Substitutions in a minibinder against a Kandleria YopX domain protein

The target is a YopX protein domain-containing protein from Kandleria.

Target sequence: MKYYYDDHILTWPDHFVICDEDGNQVFEVSCKLSIGHVMTISSSEGKRVLSDTISSWLPAFKISEEDKEIGVMKRVFSLRFEKYDFLFHGLYVRGDFLDSNYDIMKAGQCVGHYEVVNNRIIINTDDLDVITFVLGIEALKSLR

Starting binder sequence: MLSKEERKRLFDKKFGGGDNLIERMKKTLEENGFKINDDLEIVEFPEDPAEYIEAFDYYYENVR

The predicted pose of the binder on its target:
Amino acid sequence: MKYYYDDHILTWPDHFVICDEDGNQVFEVSCKLSIGHVMTISSSEGKRVLSDTISSWLPAFKISEEDKEIGVMKRVFSLRFEKYDFLFHGLYVRGDFLDSNYDIMKAGQCVGHYEVVNNRIIINTDDLDVITFVLGIEALKSLR
Amino acid sequence: MLSKEERKRLFDKKFGGGDNLIERMKKTLEENGFKINDDLEIVEFPEDPAEYIEAFDYYYENVR
Repeated sequence: MKYYYDDHILTWPDHFVICDEDGNQVFEVSCKLSIGHVMTISSSEGKRVLSDTISSWLPAFKISEEDKEIGVMKRVFSLRFEKYDFLFHGLYVRGDFLDSNYDIMKAGQCVGHYEVVNNRIIINTDDLDVITFVLGIEALKSLR
Repeated sequence: MLSKEERKRLFDKKFGGGDNLIERMKKTLEENGFKINDDLEIVEFPEDPAEYIEAFDYYYENVR
């Protein structure tokens, strides 16, 4: 199934909705800056929160649901190459997440696709954890 | 967000050119309060690392 929102670089604060193919709102995303960066992702299934894990200098987001940590997505500063650790349901990127399109993989299978078309971001997936994962990538990208 | 040119200036200022770049980067970072593990990953930052972070973005896109 395809999910849509307007192409933009996340800001702090920010607010937008993610719609399905029929234009129905499925997710509401709220970004705030206070002591740290906090993104709230709300849907009929519940609420997930991405928040800074340690300090403002290390781009790192803890992913929480009902105040329980369910993942971490962070940048690692390696002297060898640019590195990111995505520790969320075994999801990983095939391609370059800095490009206008990439695949989301799980256990060697493609479970989602991200692309930018006509100033719209399109996420194609049947796994709603992919929405959280993409938004975690976008949060990290916004701090680069 | 700094431009590529500004990031290049910071990279050259902090790390310079020449041979053995990774070894020089490691030494410079450690002398300025960073801690680096055996896998060559930064595990601790000093109080104000911002210019080094900008230099790393240039490094990743243009050098490495």

All structures are computer models, and every effect on binding is predicted from them rather than measured.

The first variant, P49V+D57E, leaves predicted binding about level with the starting design, which remains the reference. Both positions lie in binder helix 3. V49 rests against target W57 as the proline does, and the longer E57 keeps the salt bridge that D57 makes with target R75. Each substitution preserves the chemistry of its contact, which may explain the similar result.

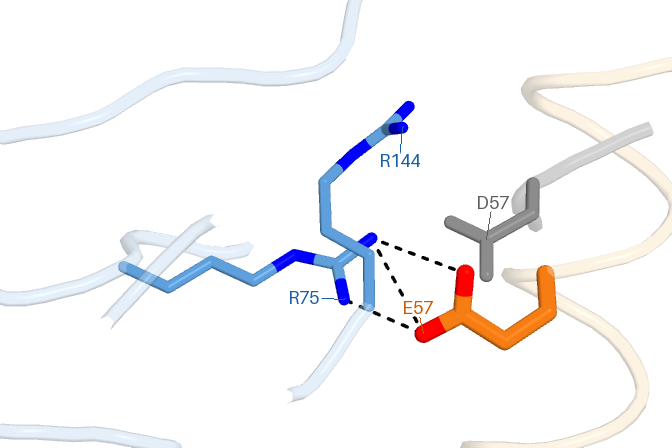
D57E near target R75 and R144, with the old side chain in gray, the new one in orange and target residues in blue. Here and below, any dashes link polar atoms that lie close in one sampled model; the description keeps to bonds found in a majority of the models.

With F45Y+Y60H, predicted binding is weaker. At binder loop position 45, tyrosine keeps the contacts with target L58 and F77 and adds W57. In helix 3, H60 retains the hydrogen bond to the target S78 backbone and the contact with F81, but the smaller ring no longer reaches F77 or E82. That lost coverage may outweigh the additions, which include binder M25 meeting target L79.

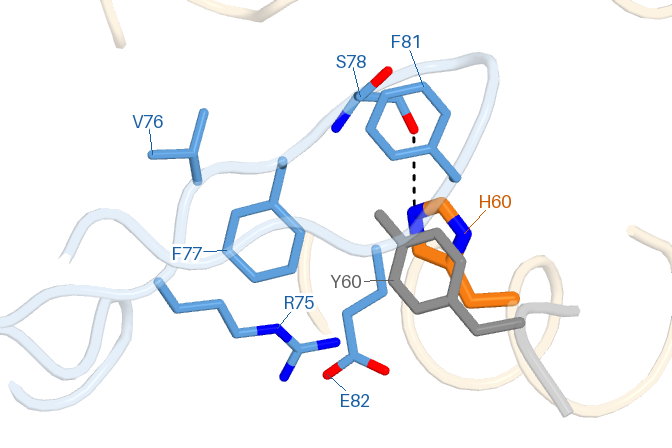
Y60H among target F77, S78, F81 and E82.

K26L+Y60L is expected to reduce affinity sharply. In the reference, K26 in binder helix 2 lies against target L79, while Y60 combines ring contacts with its hydrogen bond to target S78. The variant cannot be placed reliably on the target, so its contacts are unknown. Leucine has neither an aromatic ring nor a hydrogen-bonding side chain, a plausible cost at position 60, though K26L may contribute.

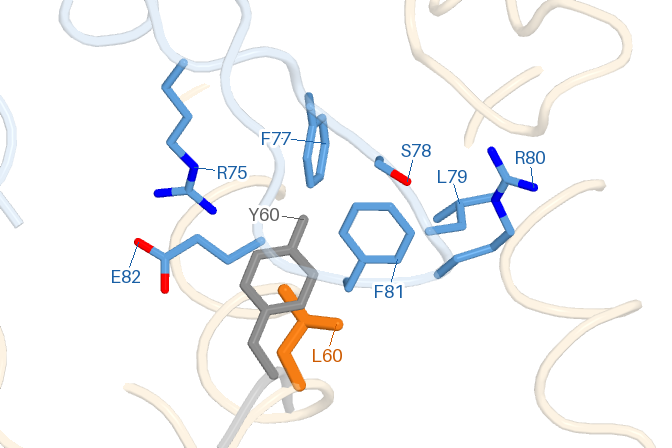
Y60L near target F77, S78, F81 and E82.

Computed binding goes down steeply for R7Q+F56Y, and the model settles on no dependable complex. R7 in binder helix 1 only grazes target R144, whereas F56 in helix 3 sits against target F77 and L79. A hydroxyl may be hard to accommodate between those nonpolar side chains, but its effect cannot be separated from that of R7Q.

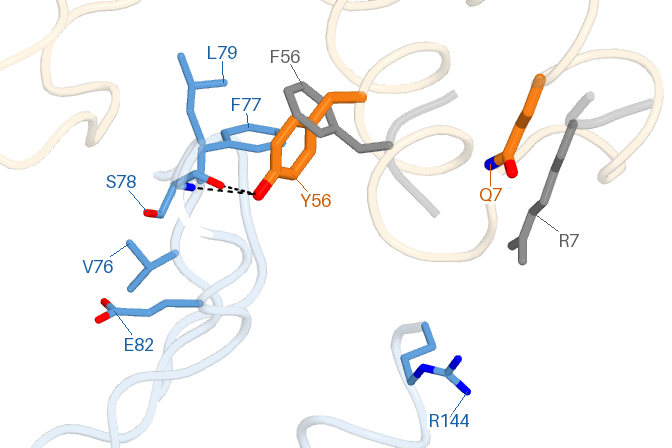
F56Y and R7Q with target F77, L79 and R144.

For K26L+L40V, predicted binding is much weaker, again with an uncertain binding mode. L40, in a binder loop, lies against target R80 and forms a main-chain hydrogen bond with L79. Valine can make the same bond in principle, but it is shorter and branches next to the backbone, which could disturb the loop. K26L is common to this variant and K26L+Y60L, so it may also be responsible.

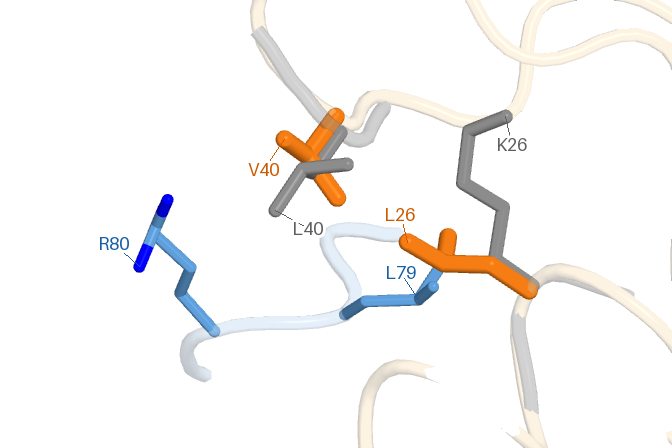
L40V and K26L beside target L79 and R80, with the variant overlaid on the reference pose.

T28K+I42V is expected to enhance affinity and becomes the reference. Position 28 in binder helix 2 has no persistent target contact with either residue. In the loop, V42 keeps both the main-chain hydrogen bond and the side-chain contact with target F77. Binder F34 now also reaches F77, while binder I22 eases away from target L79 and binder F45 from target L58. The smaller valine may let the binder settle differently around F77, although T28K could act indirectly.

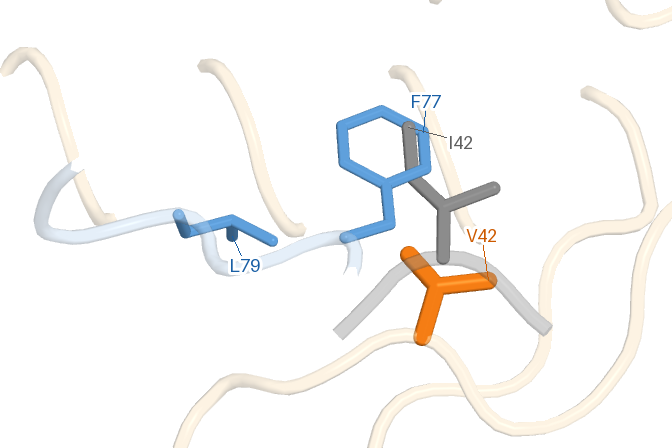
I42V beside target F77 and L79.

D38N+E41R makes predicted binding far weaker and yields no trustworthy placement. Both positions are in a binder loop. D38 has no regular partner on the target, but E41 lies against target V76 and K83 and forms a salt bridge with the lysine. Arginine would replace that attraction with a pairing of positive charges, making E41R the likelier cause.

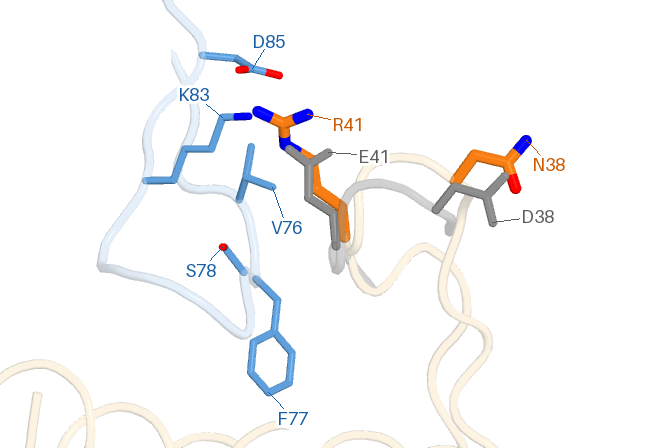
E41R and D38N near target V76 and K83, with the variant superimposed on the reference pose.

Computed binding drops markedly with D57Y+Y59Q, both in binder helix 3. Y57 touches target R75 but cannot form the salt bridge. Q59 still hydrogen-bonds to the target L79 backbone, yet loses the tyrosine's nonpolar contact with that residue. The binder's F34 and I53 also leave target F77 and L58, respectively. New contacts, including a hydrogen bond from binder Y60 to the target F81 backbone, apparently do not compensate for the lost charge pair and packing.

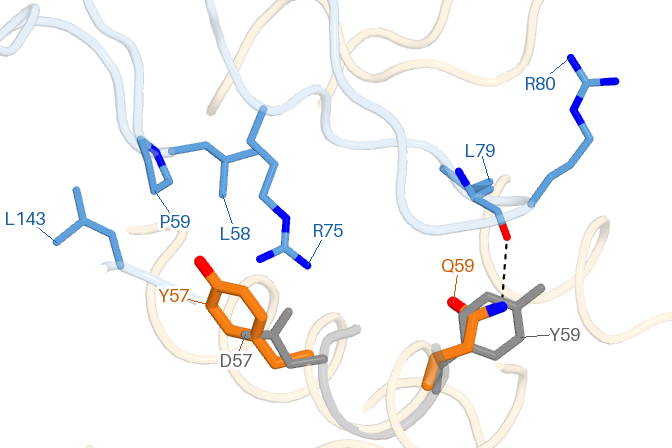
D57Y and Y59Q with target R75, L79 and R80.

A large reduction in affinity is expected for D38W+E41W, whose position on the target is unresolved. Two bulky rings replace acidic side chains in the binder loop. As with E41R, the salt bridge to target K83 is no longer possible, which suggests that the charge at position 41 matters. Both variants also remove D38, so a structural role for that residue remains open.

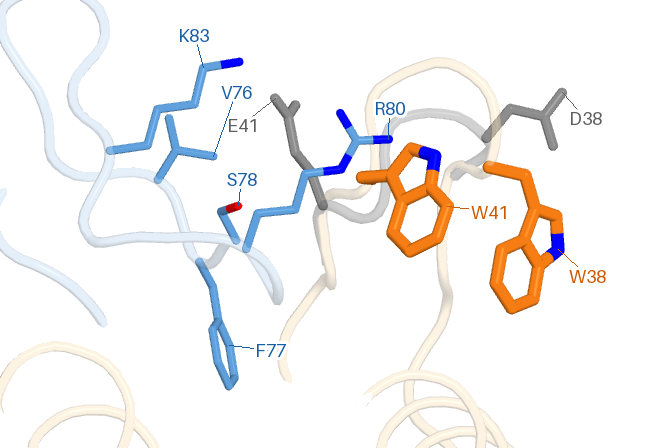
E41W and D38W near target V76 and K83, with the variant placed on the reference pose.

Predicted binding is much weaker for I53G+F56L, and no reliable complex emerges. In the reference, these binder helix 3 residues cover a hydrophobic stretch of the target, with I53 against W57, L58 and F77, and F56 against F77 and L79. Both substitutions remove nonpolar surface, and glycine may also destabilize the helix.

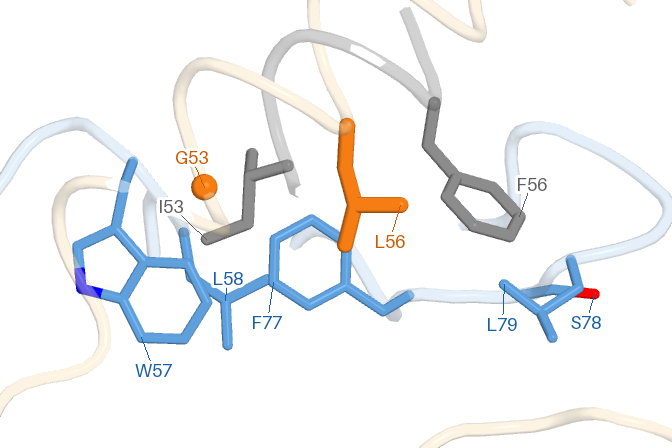
F56L and I53G facing target W57, L58, F77 and L79.

With I22Q+Y52Q, computed binding goes down substantially and the binder's placement is uncertain. I22 in binder helix 2 only brushes target L79, and Y52 in helix 3 is similarly marginal at target F77. Such light contacts do not explain the result. The two residues may help pack the binder's own helices, a role for which polar glutamine is less suited.

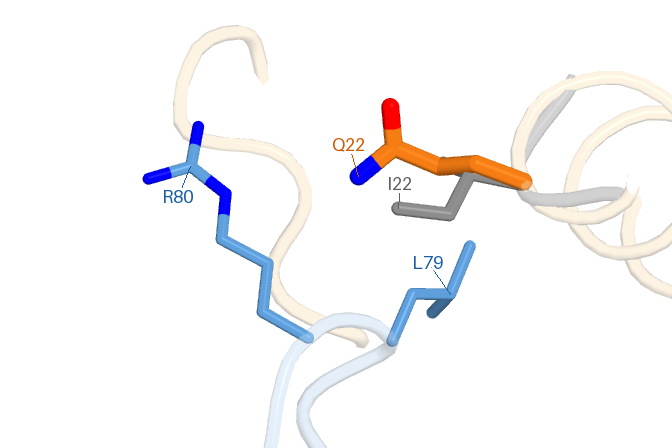
I22Q near target L79 and R80, with the variant overlaid on the reference pose.

I36F+D39N+F56L is expected to reduce affinity greatly. In the binder loop, F36 keeps the isoleucine's contact with target L79, and N39 remains at the fringe of target R80. L56 still meets target F77 but no longer spans to L79, which binder Y59 also leaves. Binder M25 and L29 gain contacts with target L79 and F77, respectively. Poorer enclosure of L79 by helix 3 is a possible cause, although the added bulk of F36 could also matter.

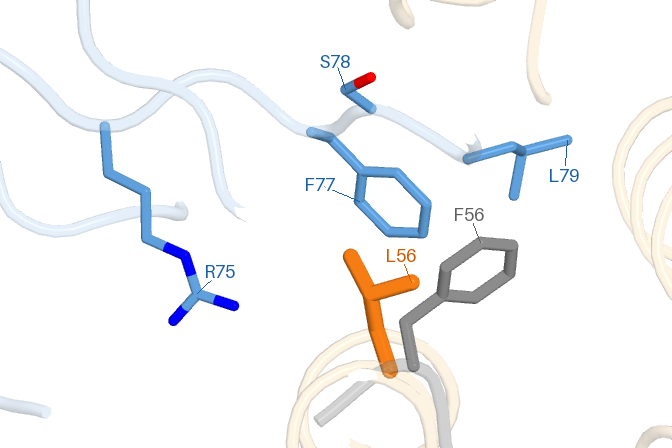
F56L beside target F77 and L79.

For P49A+D57E, predicted binding is stronger, and this variant becomes the reference. A49 stays against target W57 and E57 keeps the salt bridge to target R75, while binder I53 loses its contact with target L58. The contacts offer no clear reason for the gain. Since D57E paired with P49V is about neutral, the small, helix-favoring alanine may be the useful part, but the two variants also differ at positions 28 and 42.

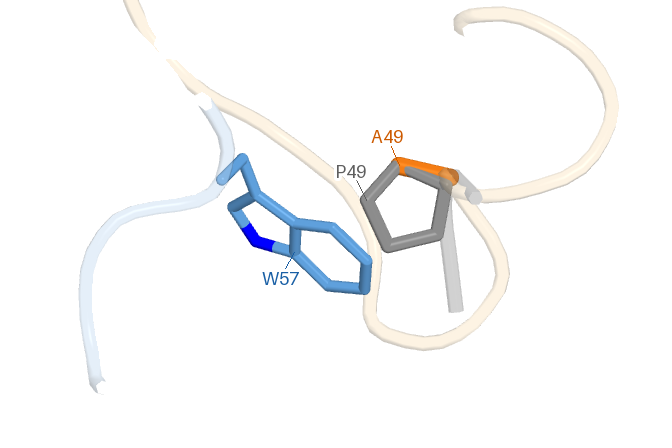
P49A next to target W57.

Computed binding goes up with K14F+D48N+V63L, which is carried forward as the reference. Position 14 in binder helix 1 and loop position 48 have no lasting target contact before or after. At the end of helix 3, the longer L63 just reaches target R80 and F81, and binder I53 regains target L58. This modest extension of the interface may help, but the gain cannot be assigned to any one substitution.

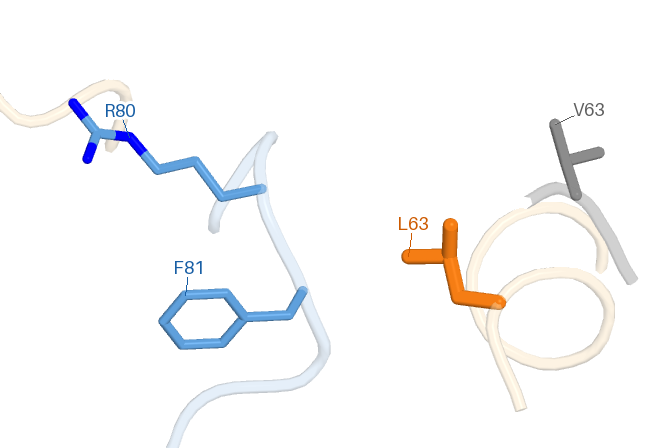
V63L near target R80 and F81, with the previous binder overlaid on the new pose.

V42I+A50S leaves predicted binding far weaker. S50 in binder helix 3 skims target W57 as the alanine does. I42 keeps its interactions with target F77 and extends to L79. Binder I22 and M25 also reach L79, and binder F45 returns to target L58, but the F34 contact with target F77 and the I53 contact with target L58 disappear. This largely reverses the rearrangement seen with T28K+I42V, suggesting that valine fits position 42 better, even though neither variant changes it alone.

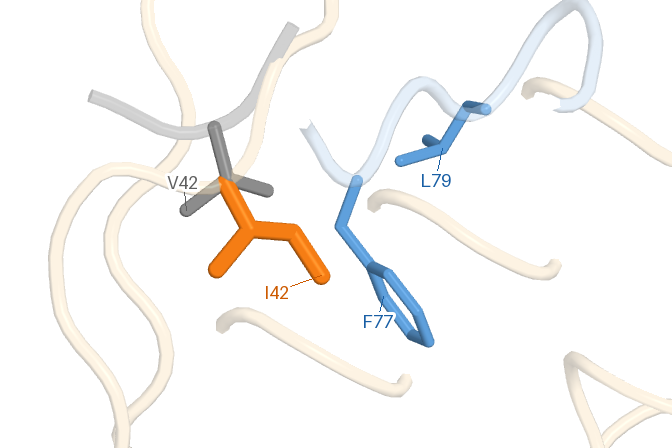
V42I beside target F77 and L79.

K26V+F34Y is expected to reduce affinity considerably. The short V26 in binder helix 2 hardly reaches target L79, which the lysine covers, presumably with its long hydrocarbon stem. In the binder loop, Y34 fails to keep the phenylalanine's contact with target F77, perhaps because its hydroxyl suits the nonpolar surroundings poorly. Both central hydrophobic residues of the target thus lose cover.

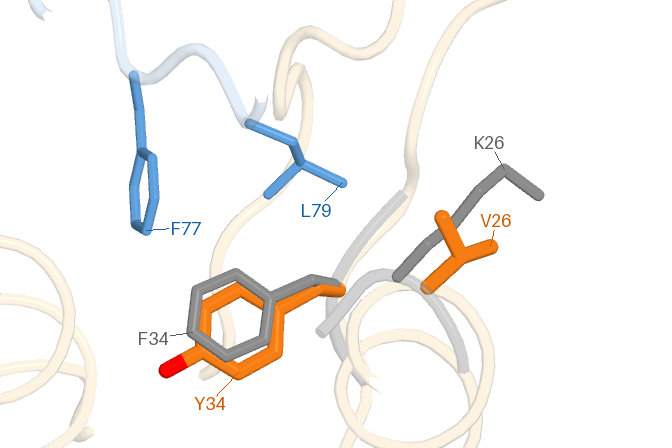
K26V and F34Y with target F77 and L79.

Computed binding falls steeply for E41L+F56M, and the model gives no dependable arrangement. Leucine at binder position 41 could still touch target V76 but cannot pair with the charge on K83. Methionine at position 56 replaces the rigid ring against target F77 and L79 with a flexible chain. Either change could account for the loss, and both agree with the other variants at these positions.

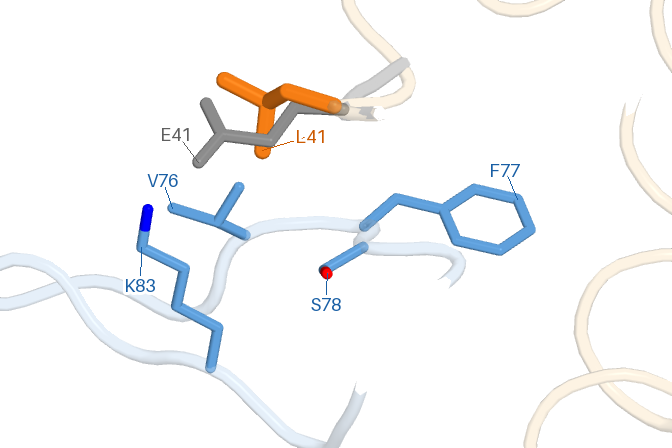
E41L near target V76 and K83, with the variant superimposed on the reference pose.

With P46Y+A50Y, predicted binding is much weaker and the binding mode is undetermined. P46 in the binder loop and A50 in helix 3 both sit at the edge of target W57. Two large rings may crowd this margin, and removing the proline may loosen the loop leading into the helix.

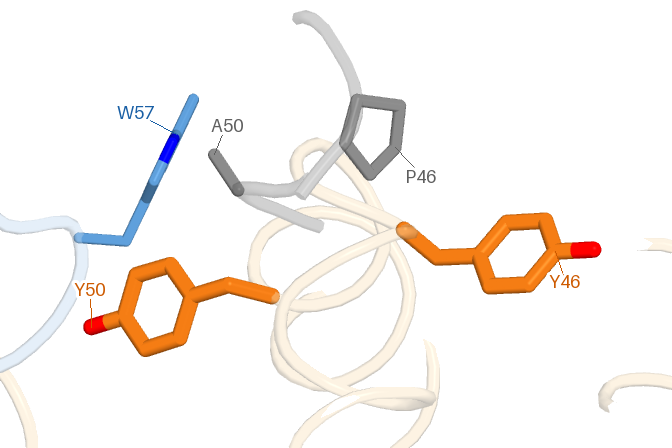
A50Y and P46Y near target W57, with the variant placed on the reference pose.

The best design overall carries K14F+T28K+I42V+D48N+P49A+D57E+V63L. Its predicted binding is far stronger than that of the starting design, and its interface is modelled with confidence.

Final binder sequence: MLSKEERKRLFDKFFGGGDNLIERMKKKLEENGFKINDDLEVVEFPENAAEYIEAFEYYYENLR

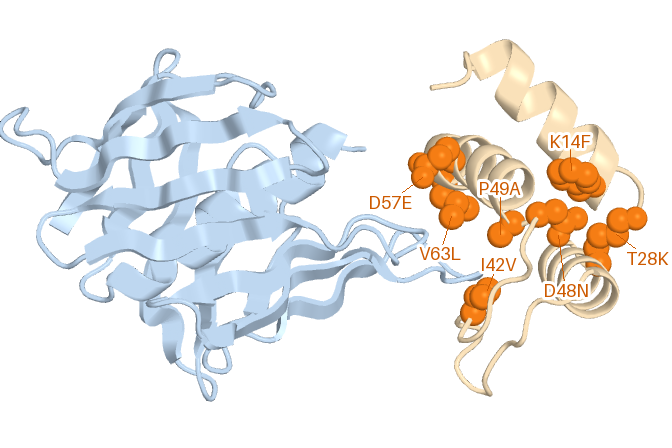
The final complex, with the target in pale blue, the binder in pale orange and side chains that differ from the start as orange spheres.

The predictions favor a binder that encloses the target loop bearing F77 and L79 in nonpolar side chains. Binder F34, V42, F45, I53 and F56 surround F77, while K26, L29, I36, F56 and Y59 surround L79. Main-chain hydrogen bonds from binder L40 and V42 hold the same loop, and tyrosines at 59 and 60 combine ring contacts with hydrogen bonds to its backbone. Binder F45, A49 and I53 cover target W57. On the flanks, the models prefer acidic residues at binder positions 41 and 57, opposite target K83 and R75.

Because every variant combines substitutions, the preferences at single positions are inferences. They point to phenylalanine at binder positions 34 and 56, valine rather than isoleucine at 42, the long lysine at 26 and small residues at 49 and 50. They argue against removing either salt bridge, shrinking the side chains at 53, 59 or 60, making 22 and 52 glutamine, or adding bulky rings beside target W57. Extra contacts alone do not ensure stronger predicted binding, particularly when they come at the expense of the packing around target F77 and L79.